# A nanobody against a bacterial CENP-V/GFA domain

This site posed a problem of mixed chemistry. Across its strands and a neighbouring helix, methionines and aromatic rings lay close to charged and amide side chains. A binder had to cover the greasy surfaces while offering partners to the polar groups it took away from water.

The target was a bacterial CENP-V/GFA domain-containing protein: MSDSHEKVAKCLCGAVKVTVATVNPKFTVCHCDTCRTWGGGPFFAVQCGTEVTIESNESVKEYDSSPWASRGFCSECGTHLFYRLKKTGSYNMPVGLFPQLEGLVMNMQYFSNQRPEYYCFSNQTAEMTEAEIKAYFASQV

The starting nanobody was: QLQLVESGGGLVQAGGSMRLSCAASRNIIDVVMGWHRQAPGKQRELVAKIAGELPNYADSVKGRFTISRDNTKNTVYLQMNSLKVEDTAVYYCAAIYLQLNLDYWGQGTQVTVSS

This is the structural model for those sequences.
Amino acid sequence: MSDSHEKVAKCLCGAVKVTVATVNPKFTVCHCDTCRTWGGGPFFAVQCGTEVTIESNESVKEYDSSPWASRGFCSECGTHLFYRLKKTGSYNMPVGLFPQLEGLVMNMQYFSNQRPEYYCFSNQTAEMTEAEIKAYFASQV
Amino acid sequence: QLQLVESGGGLVQAGGSMRLSCAASRNIIDVVMGWHRQAPGKQRELVAKIAGELPNYADSVKGRFTISRDNTKNTVYLQMNSLKVEDTAVYYCAAIYLQLNLDYWGQGTQVTVSS
């Protein structure tokens, strides 16, 4: 039986506590228009899988941001908590929610063709354009 | 666990051609496949990738290199034409499961372009 280190995230006001069984420390950055509108910048996300427990669920609101995903936030303080894929139930959560998480590495940039000219990262990472992401999903059966 | 094995490397004169192959231990239909290279003293860099049927190339190889995949053989190819001494590197096959943000790498194959 493998052990996992549970990680705990809280919103700024403390009303919402999220416990995740596992976190991939190789995090992603999404530059798409929706992510930048939602958070005021690119979305730095850790993949948390499906084993996610939300306490004080009554203080969480979800917005259906697309046919395939919703975005959750605290109704009291507005802290952005997650992006969730509807089909799989998988959670992507802001990296900043895990202040004690070690070994974080920026691994992938999504929607790189939508990255505005006014910023870039000096990190060398893999990148995927929107066209490449769509082509990948179109090849899925 | 996905395993990747590169082949086809070796010594070639500048202006020549070479084809690299990457055999995968499982089907690759749901994977972004790519080729990276690392020259001595330099960082590993993307050479080419293919997402579904959509290829993309580093500027330094556009027009000279072609990536292709044969899903029935679980194999990805890199056709390299008009080779330059600057193309000398260890070439690595890579596979990315995009939804899981997991990547797998081969052991690499040496390509040496002599003047």

Every structure and binding outcome described here was computed rather than measured. Residues are numbered sequentially along each chain, not by an antibody scheme.

In the starting model, the binder's CDR1 lay against target M128 and Y136, while CDR2 gathered around E132 on the target helix. CDR3 reached across the strands, from target K26 to Y110. Each candidate was made from the current lead and compared with it, beginning with the starting sequence.

## CDR2 and CDR3 around the helix

The first candidate combined N to T at position 56, in CDR2, with Q to V at position 99, in CDR3. Predicted affinity increased greatly. T56 kept the asparagine's hydrogen bond to target E132. V99 still lay against target F137 and now also met L85, while binder I29 gained a backbone hydrogen bond to target Q140. A compact hydrocarbon plausibly suited those nonpolar neighbours better than an amide, although neither mutation was tested alone. Both were carried forward in the new current lead.

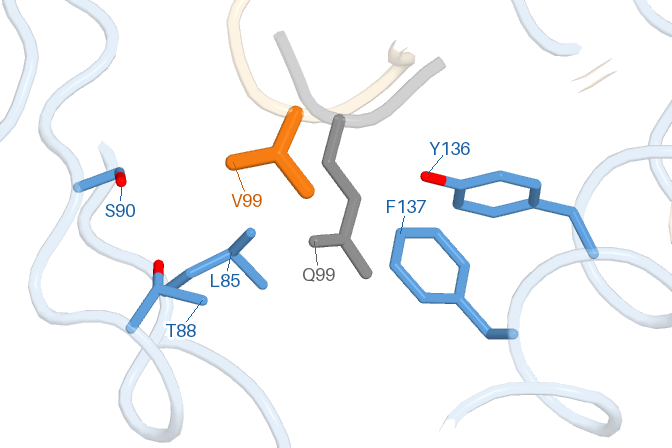
Q to V at position 99 near target L85, T88 and F137, with the old side chain gray, the new one orange and target residues blue. Dashes in these pictures mark polar contacts in a single prediction; only those that persist from model to model count as bonds in the text.

Next came D to Y at position 30, in CDR1, with L to Y at position 98, in CDR3, and predicted affinity decreased sharply. D30 had made a backbone hydrogen bond to target Y136. L98 had made one to target Y110 while nestling against M128 and Y136. The variant could not be placed reliably, so crowding by a new ring was only a possible explanation.

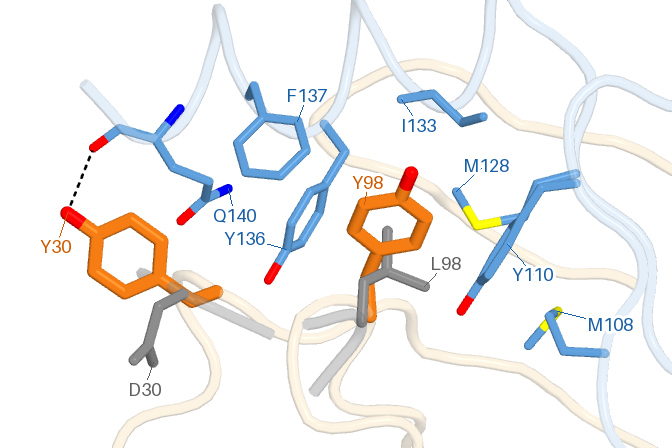
L to Y at position 98 and D to Y at position 30, with target Y110, M128, Y136 and Q140.

Changing K to S at position 49, in CDR2, produced a large decrease in predicted affinity. The lysine had formed a salt bridge with target E132 and a hydrogen bond to the backbone of E127, linking helix and strand. No dependable model of the complex emerged, but a short, uncharged serine would hardly be expected to do the same job.

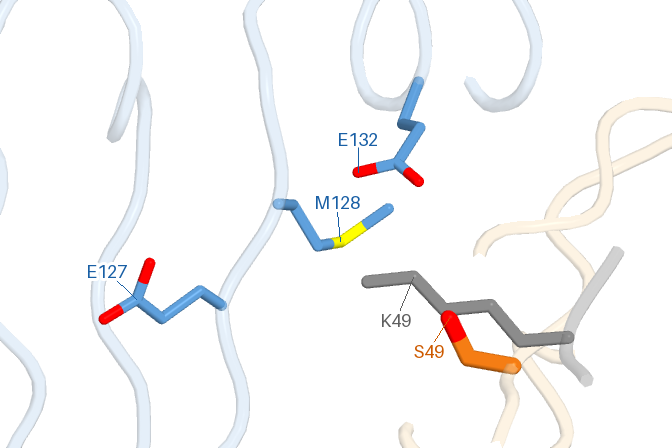
K to S at position 49, beside target E127, M128 and E132.

## The helix end and the acidic patch

With I to T at position 29, in CDR1, predicted affinity was essentially unchanged. The backbone hydrogen bond to target Q140 gave way to a glancing approach to S139 and Q140, suggesting that this peripheral bond contributed little. The current lead kept its isoleucine.

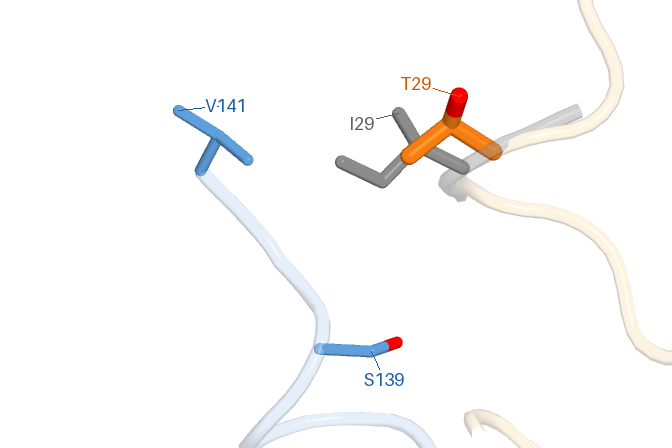
I to T at position 29, near target S139 and V141.

Another candidate paired K to I at position 49 with I to V at position 96, in CDR3. Its predicted affinity decreased steeply, and its placement was uncertain. Isoleucine could supply neither of the lysine's polar interactions with target E127 and E132, and valine shortened the side chain that had rested on target M108. Given the serine result, losing the lysine may have been enough, leaving the effect of V96 unknown.

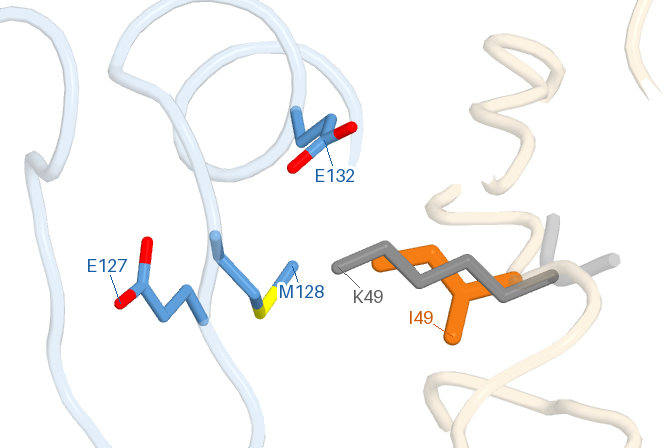
K to I at position 49, with target E127, M128 and E132.

## Backbone contacts in CDR3 and CDR1

The mutation L to I at position 100, in CDR3, decreased predicted affinity greatly. L100 had made a backbone hydrogen bond to target N24, a loop residue that I100 only grazed. The two side chains are isomers, but isoleucine branches right beside the main chain and may have disfavoured the conformation that this bond required.

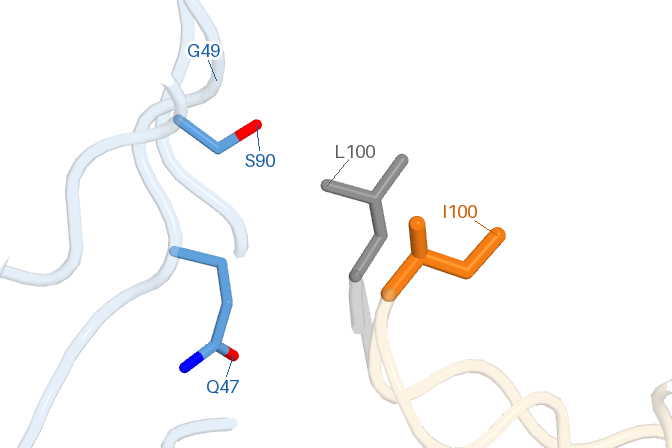
L to I at position 100, near target Q47, G49 and S90.

On its own, D to Y at position 30 left predicted affinity about level. The backbone hydrogen bond to target Y136 survived the very different side chain, and a new hydrogen bond from binder Q43 to target Q124 brought no evident benefit. The mutation was not retained, but its neutrality pointed to Y98 as the likely trouble in the earlier pair.

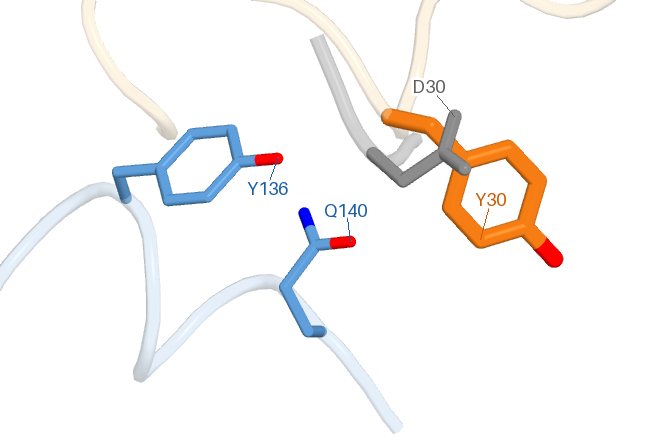
D to Y at position 30, beside target Y136 and Q140.

## CDR3 across the strands

When Y to M at position 97 accompanied N to Q at position 101, predicted affinity decreased markedly. Y97 had no persistent target contact. N101, by contrast, had made a backbone hydrogen bond to target N24, bonded to N107 and the backbone of K26, and rested against T28 and Q47. The variant gave no trustworthy arrangement in which to follow those contacts.

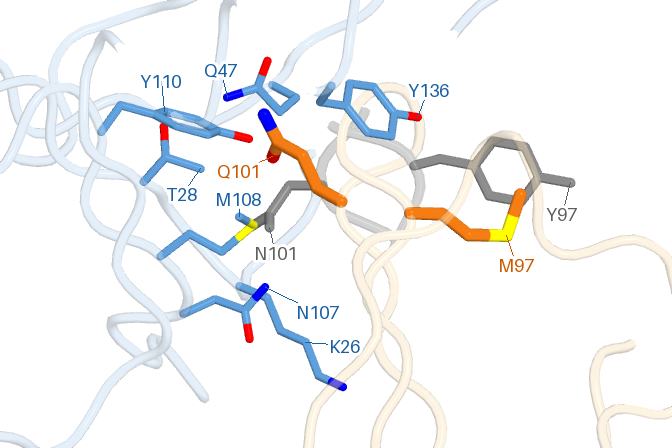
N to Q at position 101 and Y to M at position 97, with target K26, T28, Q47 and N107.

A candidate carrying only N to Q at position 101 also showed a large decrease in predicted affinity, again without a reliable placement. Glutamine keeps the amide but holds it a methylene farther out. Since hydrogen bonds depend closely on distance and angle, the network around target K26 and N107 probably needed the shorter reach of asparagine.

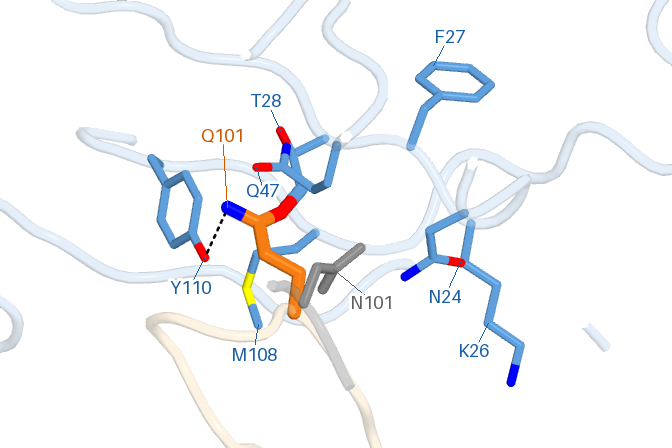
N to Q at position 101, among target N24, K26, T28 and Q47.

## CDR2 on the helix face

Combining A to M at position 51, in CDR2, with L to T at position 100 decreased predicted affinity substantially. The binding geometry was unresolved. A51 had sat against target E132, where methionine may have lacked room. Threonine branches as isoleucine does and could likewise have disturbed the backbone bond to target N24, so either mutation might have been responsible.

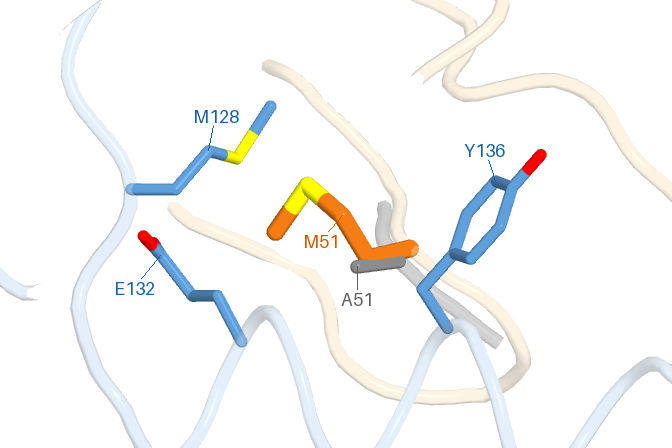
A to M at position 51, near target M128, E132 and Y136.

For K to R at position 49 together with L to M at position 54, both in CDR2, the decrease in predicted affinity was large. Yet arginine preserved the bonds to target E127 and E132, and methionine covered target A131, E132 and A135 as leucine had. Elsewhere, binder T56 settled against target E132, and binder I29 lost its bond to target Q140, a loss that had been tolerated before. The contacts did not explain this result.

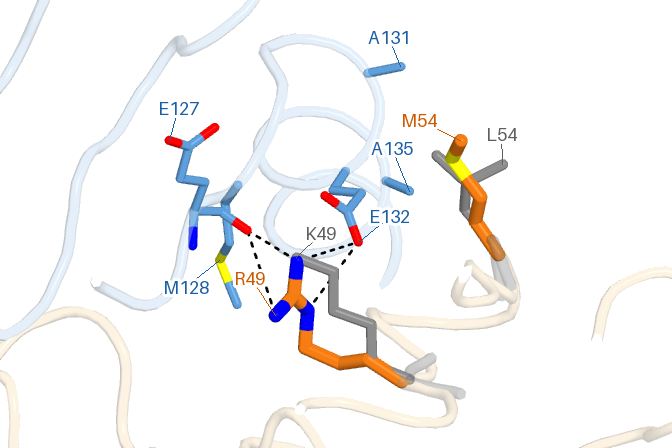
L to M at position 54 and K to R at position 49, with target E127, A131, E132 and A135.

The pairing of L to V at position 54 with D to T at position 103, in CDR3, strongly decreased predicted affinity. No convincing complex was obtained. Valine may have been too short to cover the helix around target A131 and A135, while threonine removed the charge behind the salt bridge from D103 to target K26. Their effects could not be separated.

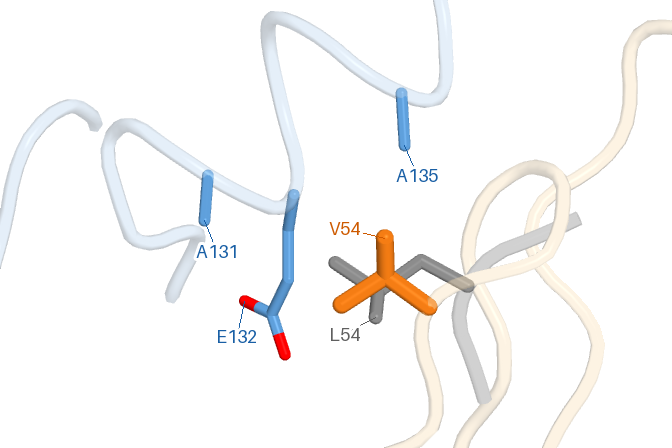
L to V at position 54, beside target A131, E132 and A135.

## Around the target's aromatic residues

A further candidate carried D to H at position 30 and L to Y at position 98. Predicted affinity decreased by a wide margin, and the binder's position was poorly defined. Because position 30 had already accepted a ring, suspicion again fell on Y98, which may not have fitted where leucine met target M128 and Y136.

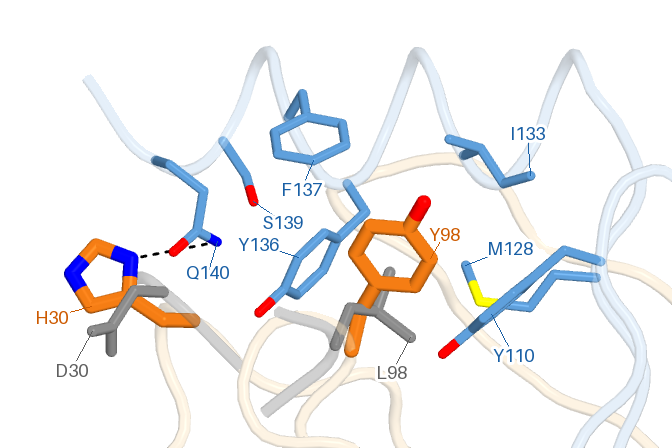
L to Y at position 98 and D to H at position 30, with target Y110, M128, Y136 and Q140.

Introducing L to Y at position 98 alongside V to Y at position 99 caused a steep decrease in predicted affinity, with no reliable structure to inspect. Bulky phenols replaced both the leucine against target M128 and Y136 and the valine against target L85 and F137. Every candidate containing Y98 fared badly, consistent with limited space, although that mutation was never isolated.

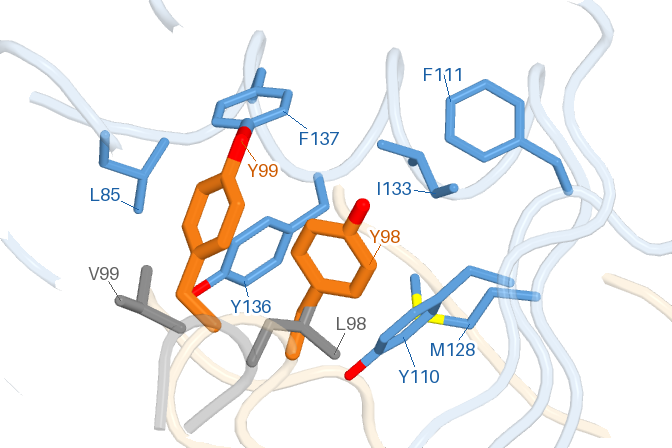
L to Y at position 98 and V to Y at position 99, among target L85, Y110, M128, Y136 and F137.

After A to K at position 51 and L to P at position 100, predicted affinity decreased heavily. The complex could not be modelled with confidence. Lysine might seem a natural partner for target E132, but alanine had already been in contact with it, perhaps leaving no room for a long chain. Proline restricts the backbone and removes its amide hydrogen, at a position that had bonded to target N24. Either change could have done the damage.

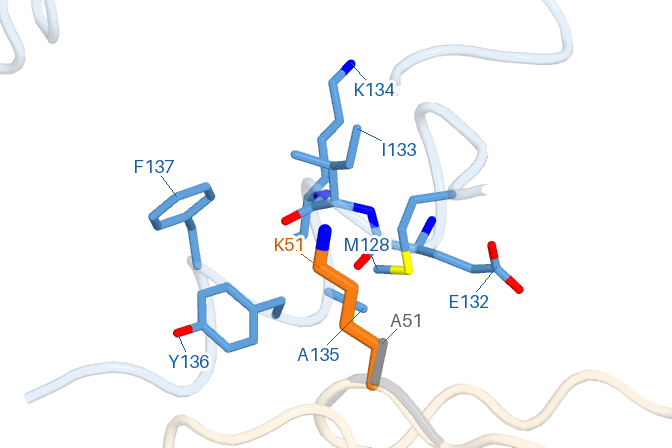
A to K at position 51, laid onto the current lead's pose, near target M128, E132, A135 and Y136.

The mutations Y to W at position 97 and L to F at position 100 together decreased predicted affinity greatly. W97, like the tyrosine, found no lasting target contact, and F100 kept the backbone bond to target N24. Between them, binder V99 lost contact with target L85. The larger rings may have shifted CDR3, but so small a change in contacts did not account well for the outcome.

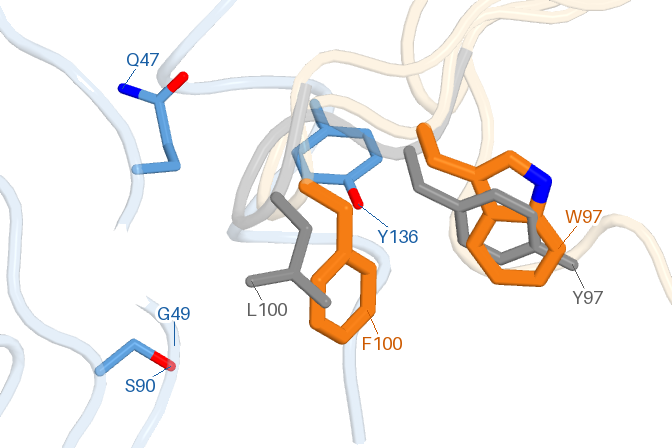
L to F at position 100 and Y to W at position 97, with target Q47, G49, S90 and Y136.

With V to Y at position 31, in CDR1, predicted affinity increased. The tyrosine only brushed target Y136, just as valine had, and the gains appeared elsewhere. Binder D30 now rested against target Q140, and binder L98 added a backbone hydrogen bond to target Y136. The ring may therefore have acted indirectly, by adjusting how CDR1 and CDR3 sat. This candidate became the current lead.

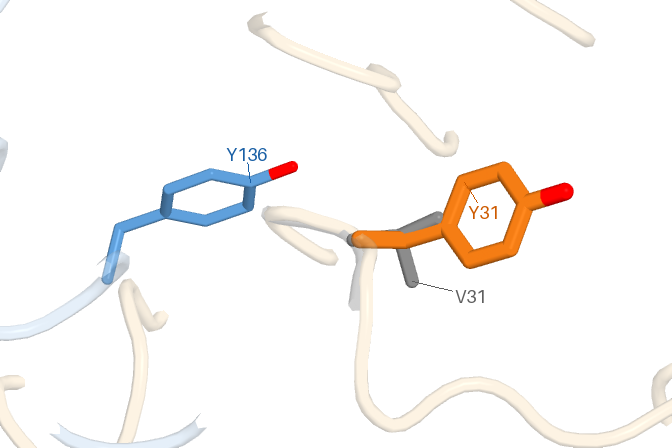
V to Y at position 31, beside target Y136.

## The interface as a whole

The best design carried V to Y at position 31, N to T at position 56 and Q to V at position 99. Its predicted affinity was far above that of the start, and its interface was modelled with confidence.

Its sequence was: QLQLVESGGGLVQAGGSMRLSCAASRNIIDYVMGWHRQAPGKQRELVAKIAGELPTYADSVKGRFTISRDNTKNTVYLQMNSLKVEDTAVYYCAAIYLVLNLDYWGQGTQVTVSS

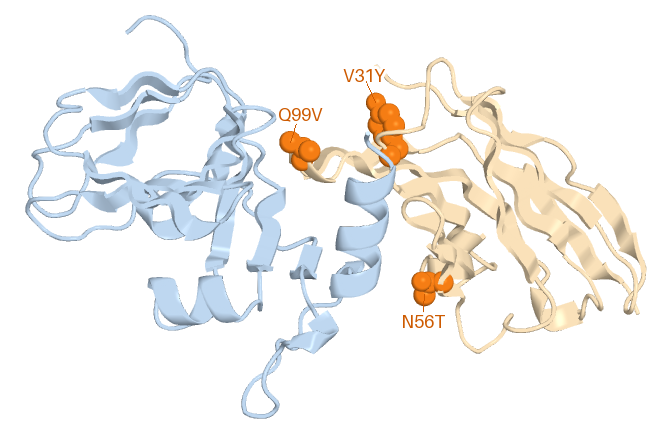
The whole final complex, with the target pale blue, the binder pale orange and the side chains that differ from the start as orange spheres.

The predictions favored a binder with closely fitted polar anchors. The clearest were lysine at position 49, for target E132 and the E127 backbone, and asparagine at position 101, for the network around target K26 and N107. Leucine was preferred at position 100, whose backbone bonded to target N24. Binder T56 and D103 supplied further polar contacts, to target E132 and K26 respectively, although neither was tested alone.

Around these anchors, the favored side chains were aliphatic and modest in size, on the evidence of paired mutations. Binder A51 and L54 lay on the helix, I96 on target M108, and L98 against target Y110 and Y136. Binder V99 met target T88 in the final model, rather than L85 and F137, so its exact partners were less certain. Binder V32 covered target M128 and Y136 but was never varied.

CDR1 offered the most freedom, tolerating changes at positions 29 and 30 and favoring tyrosine at 31. The predictions argued against shortening and neutralising K49, lengthening N101 or branching next to the backbone at position 100. More tentatively, they disfavored bulk at positions 51 and 98. Even substitutions as conservative as leucine to isoleucine or asparagine to glutamine were enough to decrease predicted affinity greatly.